Nanobody variants against a Lactobacillaceae aggregation promoting factor-like surface protein

Target, an aggregation promoting factor-like surface protein (possibly one domain of it): MNYTPKTTTTSSYSSTATGSEASAKAWIASKESGGSYSARNGQYVGKYQLSSSYLNGDYSAANQERVADNYVKSRYGSWSAAKSFWQANGWY

Starting nanobody: QVQLVESGGGLVQPGGRLRLSCAASGFDFDIVVMQWYRQSPGTERELVAAINDLGDKTDYGDSVKGRFTISRDNAKTTVYLEMNSLKPEDTATYYCSAIWYGKNYWGRGTQVTVSS

Predicted starting complex, target first:
Amino acid sequence: MNYTPKTTTTSSYSSTATGSEASAKAWIASKESGGSYSARNGQYVGKYQLSSSYLNGDYSAANQERVADNYVKSRYGSWSAAKSFWQANGWY
Amino acid sequence: QVQLVESGGGLVQPGGRLRLSCAASGFDFDIVVMQWYRQSPGTERELVAAINDLGDKTDYGDSVKGRFTISRDNAKTTVYLEMNSLKPEDTATYYCSAIWYGKNYWGRGTQVTVSS
Repeated sequence: MNYTPKTTTTSSYSSTATGSEASAKAWIASKESGGSYSARNGQYVGKYQLSSSYLNGDYSAANQERVADNYVKSRYGSWSAAKSFWQANGWY
Repeated sequence: QVQLVESGGGLVQPGGRLRLSCAASGFDFDIVVMQWYRQSPGTERELVAAINDLGDKTDYGDSVKGRFTISRDNAKTTVYLEMNSLKPEDTATYYCSAIWYGKNYWGRGTQVTVSS
């Protein structure tokens, strides 16, 4: 008989992107940083290559995910729309 | 309510120049990508230029690269299109556009006519 403890703990942030949105988000991350939370290109930092000013000094993976989701929502409305924009323009 | 108001269009000779302006209000201008599109009768709107919120990343349609420059002044909530070496093919209605919370907002457009 397997013993499996129940886990109900939620960490500080989990992205709401699922399905095709999660795929578009991953596509952008791959293009921007190769998926690395430690990538840096001038003021653009992390997995999603956002301006360091948007992170407000918190470079944790959880904050990078939260800020990226908010960045895309407030501008493009969705990760799919952000991907389409990136494909047309080479940035987002 | 969102407003985008283009100005600066007109009639110019080939090889001439114009500067378009787009005054924006009713949204958080500092966080949005701004774009210029153009459309001739019977065609779809075509991207002319885009500029990111910080002003340090741009893109241009292939037919205007090297001739047109997009810029923005966030203090004046205004985006500009400097158009040089104008050609008859640049004749179109030029539209300022913003994307905010997934919705596209458009101005009424300003006419540019390049003719001898």

The site combines helical target residues, including Tyr54, Ser74, Arg75, Phe85 and Asn89, with the loop residues Gln43, Tyr44, Ser51 and Trp91. The nanobody's CDR2 lies along Tyr44 and Trp91, while CDR1 and CDR3 make backbone hydrogen bonds around Arg75. Numbering is sequential along each chain rather than by an antibody scheme. All structures and binding outcomes here are predictions, with no measurements behind them. Each variant is made from and compared with the template, the best design so far.

For D53L, L54Q, D56F and G102L together, the predicted result is a large setback. The variant cannot be placed reliably on the target. In the template, binder Asp53 bonds to target Tyr54 and Arg75, Leu54 and Asp56 engage target Tyr44, and Gly102 pairs with the Arg75 backbone. Replacing both acids with hydrophobic residues plausibly hurts, but no mutation is isolated.

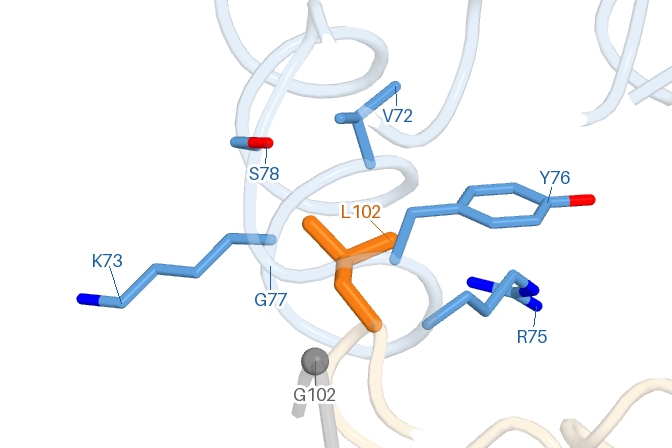
G102L laid onto the template's pose near target Arg75, Tyr76 and Gly77, with the old side chain gray, the new one orange and target residues blue. Only one of the repeated predictions is pictured each time, with dashes for its possible hydrogen bonds; the description keeps to bonds found in a majority of the models.

Versus the template, the I31A, Q35I, A50Y and W100S variant is predicted to bind far more weakly. Its placement is uncertain. Binder Ile31 had bonded to target Arg75 through its backbone, while Gln35 and Trp100 only grazed the target. Ala50 had rested against target Trp91, where a tyrosine may not fit, though any of these mutations could contribute.

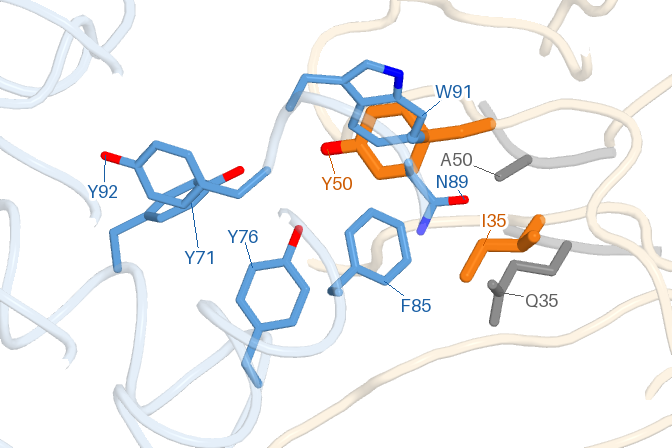
A50Y and Q35I near target Phe85, Asn89 and Trp91.

With D56N in place, predicted binding falls sharply. Binder Asp56 in CDR2 hydrogen-bonds to target Gln43 and Tyr44, whereas the asparagine variant finds no dependable binding mode. Asparagine keeps the size but loses the charge and trades an acceptor oxygen for a donor group, suggesting that the carboxylate itself matters.

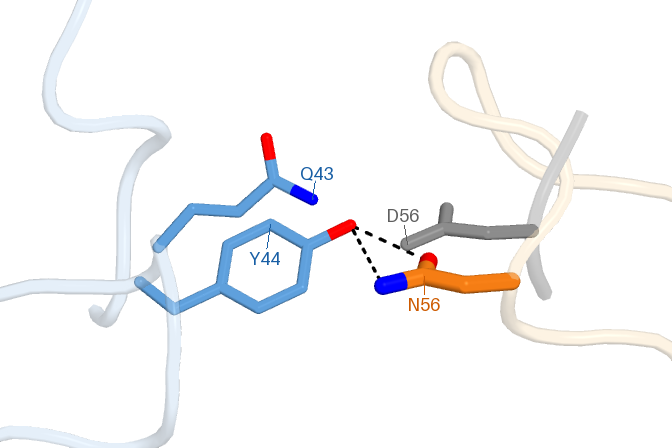
D56N beside target Gln43 and Tyr44.

When D30S, D53E, L54F and N104T are introduced, the modelled complex is tighter. Binder Leu54 reached only target Tyr44, but Phe54 also lies against Gln43, Ser51 and Tyr54. Glu53 keeps the hydrogen bond to target Tyr54 and the salt bridge to Arg75, and binder Val33 gains contact with Arg75. Positions 30 and 104 have no persistent contact before or after. The broad ring is a plausible contributor, though it is not isolated here. This variant becomes the template.

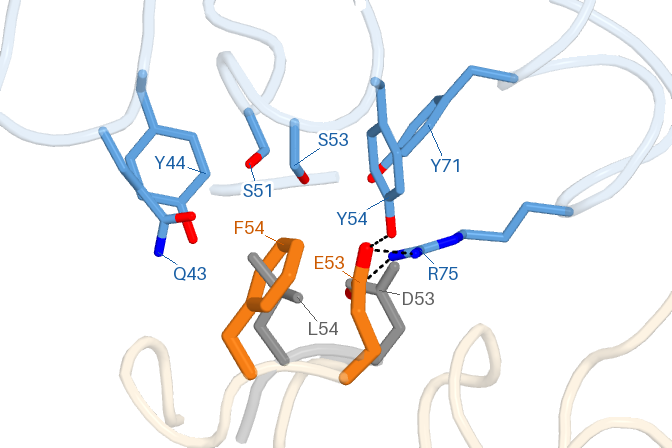
L54F and D53E among target Gln43, Tyr44, Ser51, Tyr54 and Arg75.

With F54I in the binder, the computed verdict is worsened binding. Isoleucine retains only target Tyr44, giving up Gln43, Ser51 and Tyr54, and binder Val33 loses Arg75. Hydrophobicity alone seems insufficient, since the branched chain does not span the patch as the ring does.

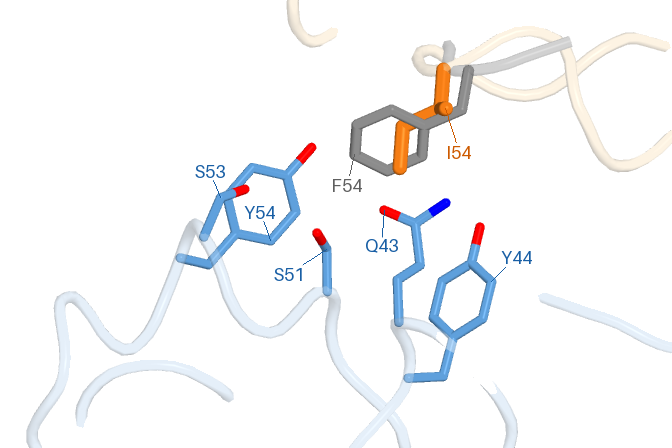
F54I near target Gln43, Tyr44, Ser51 and Tyr54.

Taken together, E53D and F54G are a large predicted setback. Binder Asp53 makes the same bonds to target Tyr54 and Arg75 as Glu53, but Gly54 has no lasting contact, and Val33 again loses Arg75. The vacated aromatic patch is the likelier cause.

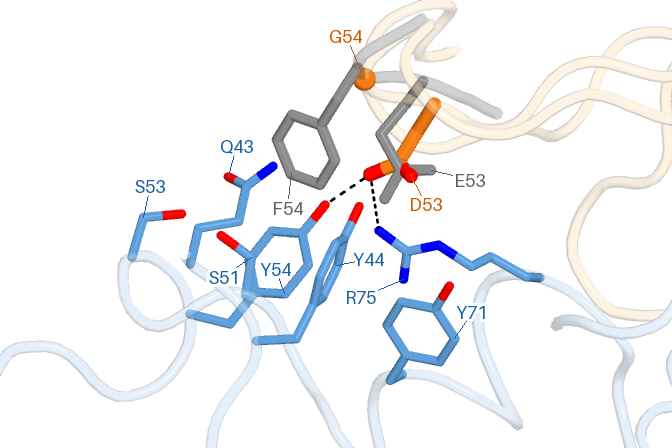
E53D and F54G near target Tyr44, Ser51, Tyr54 and Arg75.

The variant with V33S, I51R, D56K and D59E is expected to be much the weaker binder. No trustworthy complex emerges. Binder Val33 had contacted target Arg75, Phe85 and Trp91, Ile51 had brushed Trp91, and Asp59 had met Asn89. Serine offers those rings less nonpolar surface, and Lys56 reverses an apparently important charge, but the effects cannot be separated.

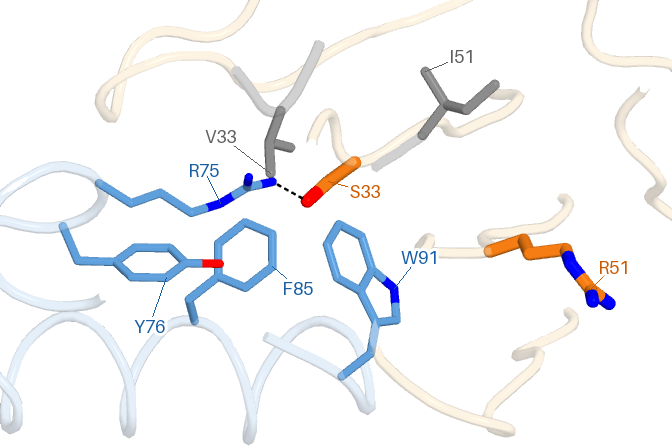
V33S and I51R near target Arg75, Phe85 and Trp91.

With F54A and T58V, computed binding drops steeply. Binder Ala54 keeps no regular contact with the patch Phe54 covered. Val58 only skims target Trp91, to which Thr58 made a backbone hydrogen bond. Valine has the same backbone groups, so that loss may reflect a small shift of CDR2.

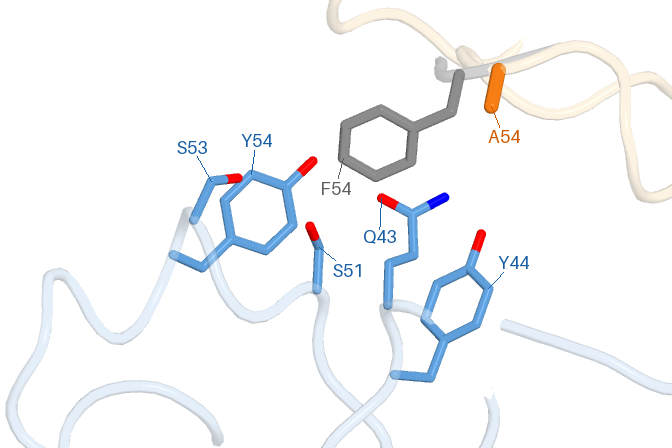
F54A near target Gln43, Tyr44, Ser51 and Tyr54.

When G102I is introduced, the predicted complex is far weaker. Binder Gly102 in CDR3 makes a backbone-to-backbone hydrogen bond with target Arg75, and the isoleucine variant has no well-defined position. A branched side chain probably crowds this close approach or disfavors the loop shape that glycine permits.

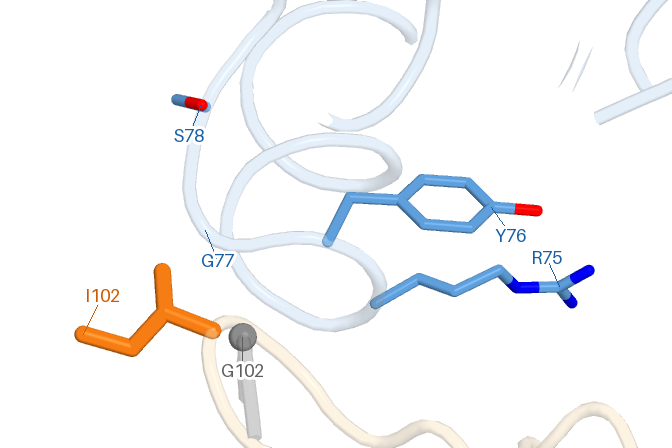
G102I laid onto the template's pose near target Arg75, Tyr76 and Gly77.

For F54L with Y101F, the prediction is worsened binding. Binder Phe101 preserves Tyr101's backbone bonds to target Ser74 and Arg75 and its contact with Ser74. Leu54 retreats to target Tyr44 alone, and Val33 loses Arg75. The resemblance to F54I points to position 54 rather than the missing hydroxyl.

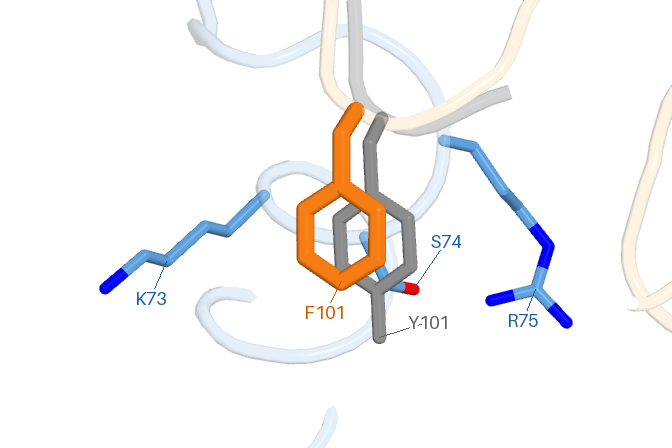
Y101F beside target Lys73, Ser74 and Arg75.

In summary, F54L with G102E is a major predicted setback. The variant cannot be positioned with confidence. Leu54 still allowed a defined complex in the preceding variant, so suspicion falls on Glu102, which puts a side chain where glycine met the backbone of target Arg75.

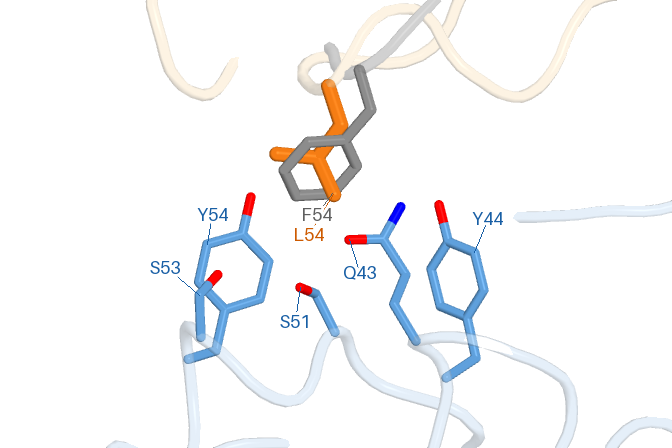
F54L near target Gln43, Tyr44, Ser51 and Tyr54.

Against the template, F54K is predicted to be the weaker binder. Lysine reaches target Ser51 and Tyr54 but loses Gln43 and Tyr44, and binder Val33 loses Arg75. It covers the part of the patch that leucine and isoleucine miss, suggesting that phenylalanine's advantage is spanning both parts.

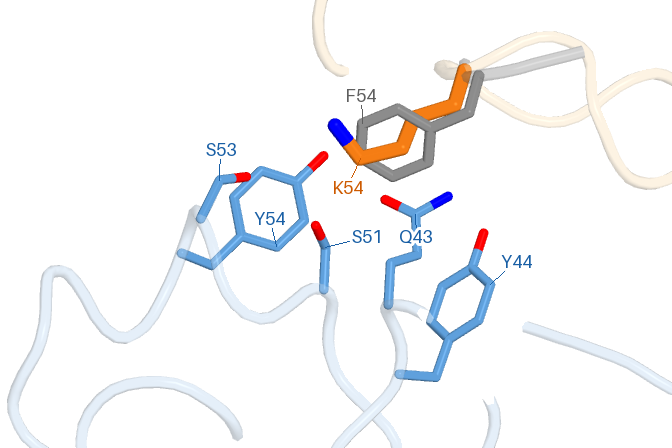
F54K near target Gln43, Tyr44, Ser51 and Tyr54.

With D56S, W100T, Y101L and G102M in place, expected binding falls greatly. The model settles on no reliable arrangement. The variant removes the carboxylate facing target Gln43 and Tyr44 and rebuilds the CDR3 stretch along Ser74 and Arg75. Replacing either Asp56 or Gly102 alone was already costly, so little can be inferred about binder positions 100 and 101.

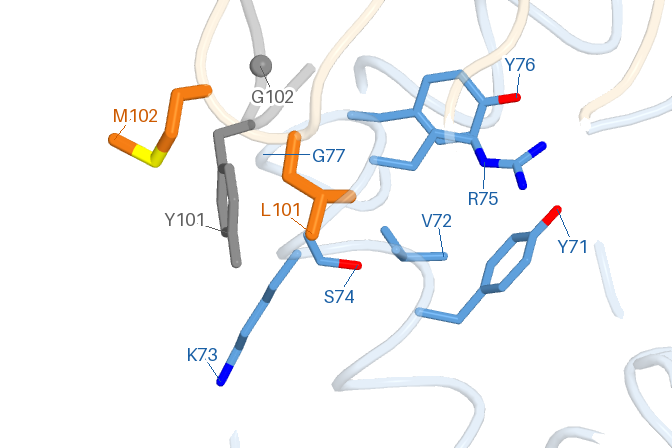
Y101L and G102M laid onto the template's pose near target Ser74, Arg75 and Tyr76.

When K57P is introduced, the computed complex is much weaker. Binder Lys57 lies against target Tyr44 and Trp91, while the proline variant has no credible placement. Proline lacks the long chain that meets those rings and may also distort CDR2 next to Asp56.

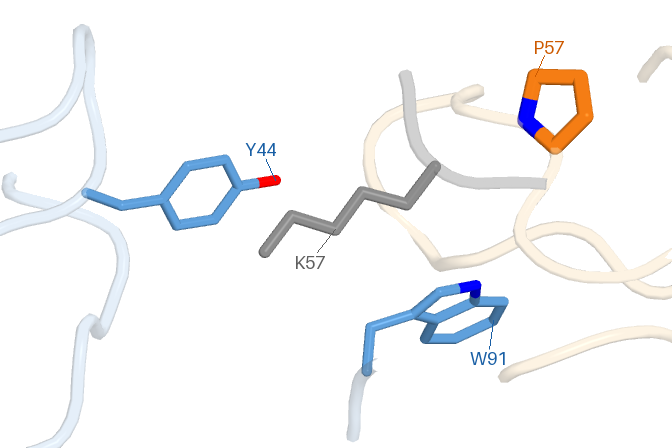
K57P laid onto the template's pose beside target Tyr44 and Trp91.

For K57R, the predicted verdict is about steady binding. Arginine keeps the contacts with target Tyr44 and Trp91, consistent with a long, positively charged chain suiting these aromatic faces. The template retains Lys57.

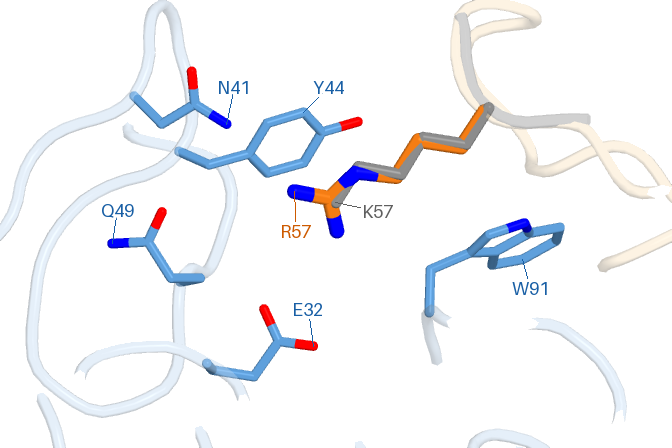
K57R near target Glu32, Tyr44 and Trp91.

E53A and F54W together amount to a large modelled setback. The binding mode becomes uncertain. Binder Ala53 cannot make Glu53's hydrogen bond to target Tyr54 or its salt bridge to Arg75, and tryptophan may be too large for Phe54's patch. The pair does not show whether tryptophan alone is tolerated.

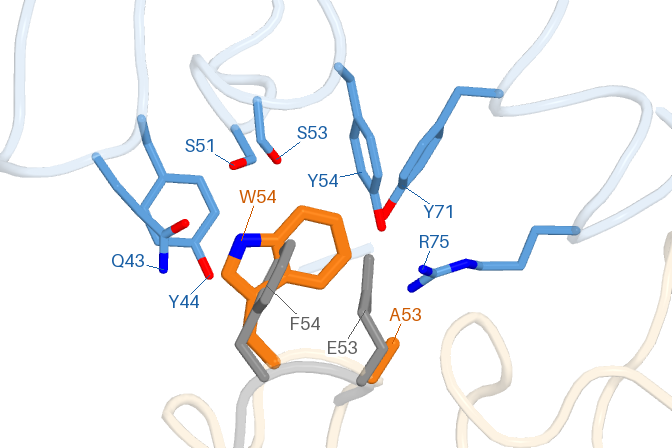
F54W and E53A laid onto the template's pose near target Tyr44, Tyr54 and Arg75.

Relative to the template, the F54L and K57H variant is predicted to be a far weaker binder. It yields no convincing complex. Both binder positions had contacted target Tyr44, and the shorter, mostly neutral histidine may fail to replace lysine against Trp91. It probably adds to the cost seen earlier with Leu54.

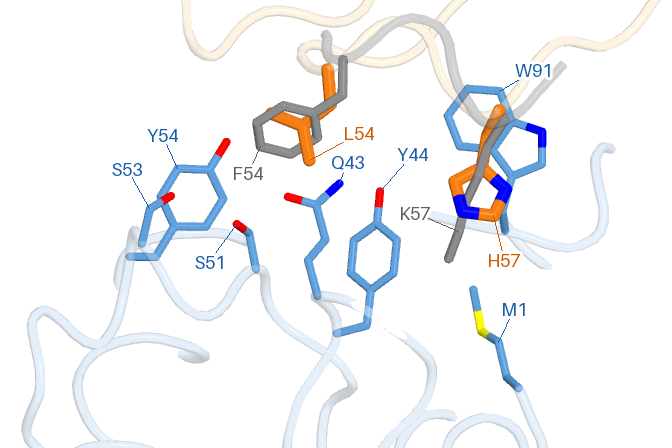
F54L and K57H near target Tyr44, Tyr54 and Trp91.

With Y101D in place, predicted binding rises. Binder Asp101 keeps the backbone bond to target Ser74 but loses the one to Arg75 and the packing against Ser74, while binder Ile99 gains contact with Arg75. These contacts do not clearly explain the gain. A negative charge near target Lys73 and Arg75 may help, although no new salt bridge appears. This variant becomes the template.

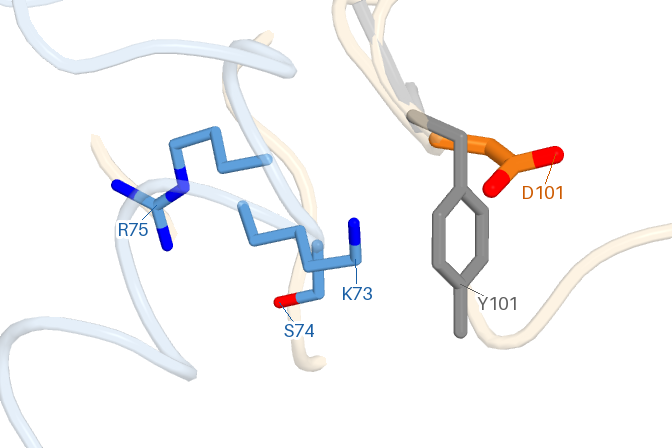
Y101D beside target Lys73, Ser74 and Arg75.

When V32A and I51T are introduced, the predicted complex is tighter. Binder Ala32 lightly touches target Arg75, where Val32 had no stable contact, and Thr51 remains marginal at Trp91, like Ile51. Asp101 regains its backbone bond to Arg75. The loops may settle slightly differently, but neither mutation can be credited alone. Both are carried forward.

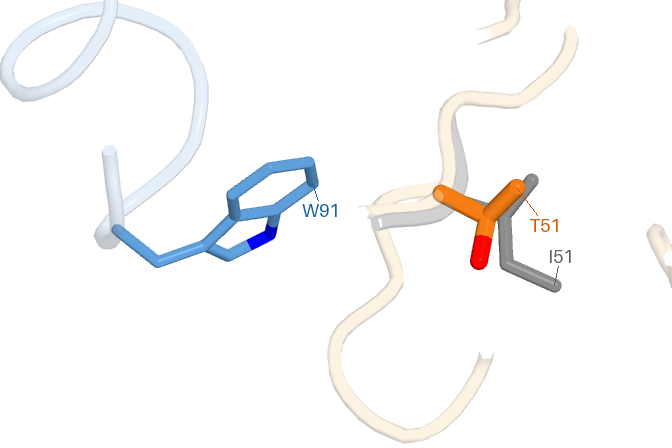
I51T near target Trp91.

This last variant is the best design overall. It carries D30S, V32A, I51T, D53E, L54F, Y101D and N104T, has a confidently modelled interface, and is predicted to bind far better than the starting nanobody.

Final sequence: QVQLVESGGGLVQPGGRLRLSCAASGFDFSIAVMQWYRQSPGTERELVAATNEFGDKTDYGDSVKGRFTISRDNAKTTVYLEMNSLKPEDTATYYCSAIWDGKTYWGRGTQVTVSS

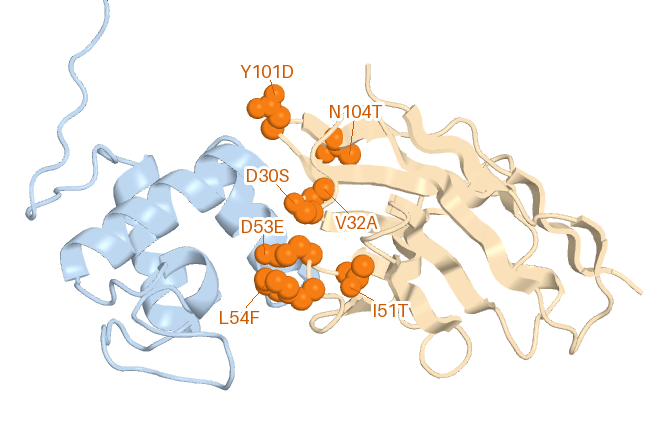
The whole final complex, with the target pale blue, the binder pale orange and side chains that differ from the start as orange spheres.

The predictions favor a binder whose CDR2 covers the target's aromatic surface with well-placed acids alongside. That means phenylalanine at binder position 54 to span target Gln43, Tyr44, Ser51 and Tyr54, aspartate at 56 for Gln43 and Tyr44, and lysine or arginine at 57 against Tyr44 and Trp91. Either acid at 53 reaches target Tyr54 and Arg75. In CDR3 they favor aspartate over tyrosine at 101 and glycine at 102, with backbone bonds to target Ser74 and Arg75. Nonpolar Val33, Ala50 and Ile99 complete the contact around target Arg75, Phe85 and Trp91, although none is tested alone. The changes to avoid, on these predictions, are small, aliphatic or lysine side chains at 54, loss of the carboxylate at 56, proline at 57 and added bulk at 102. Removing the acid at 53 and placing histidine at 57 also look unfavorable, though both are seen only in combinations.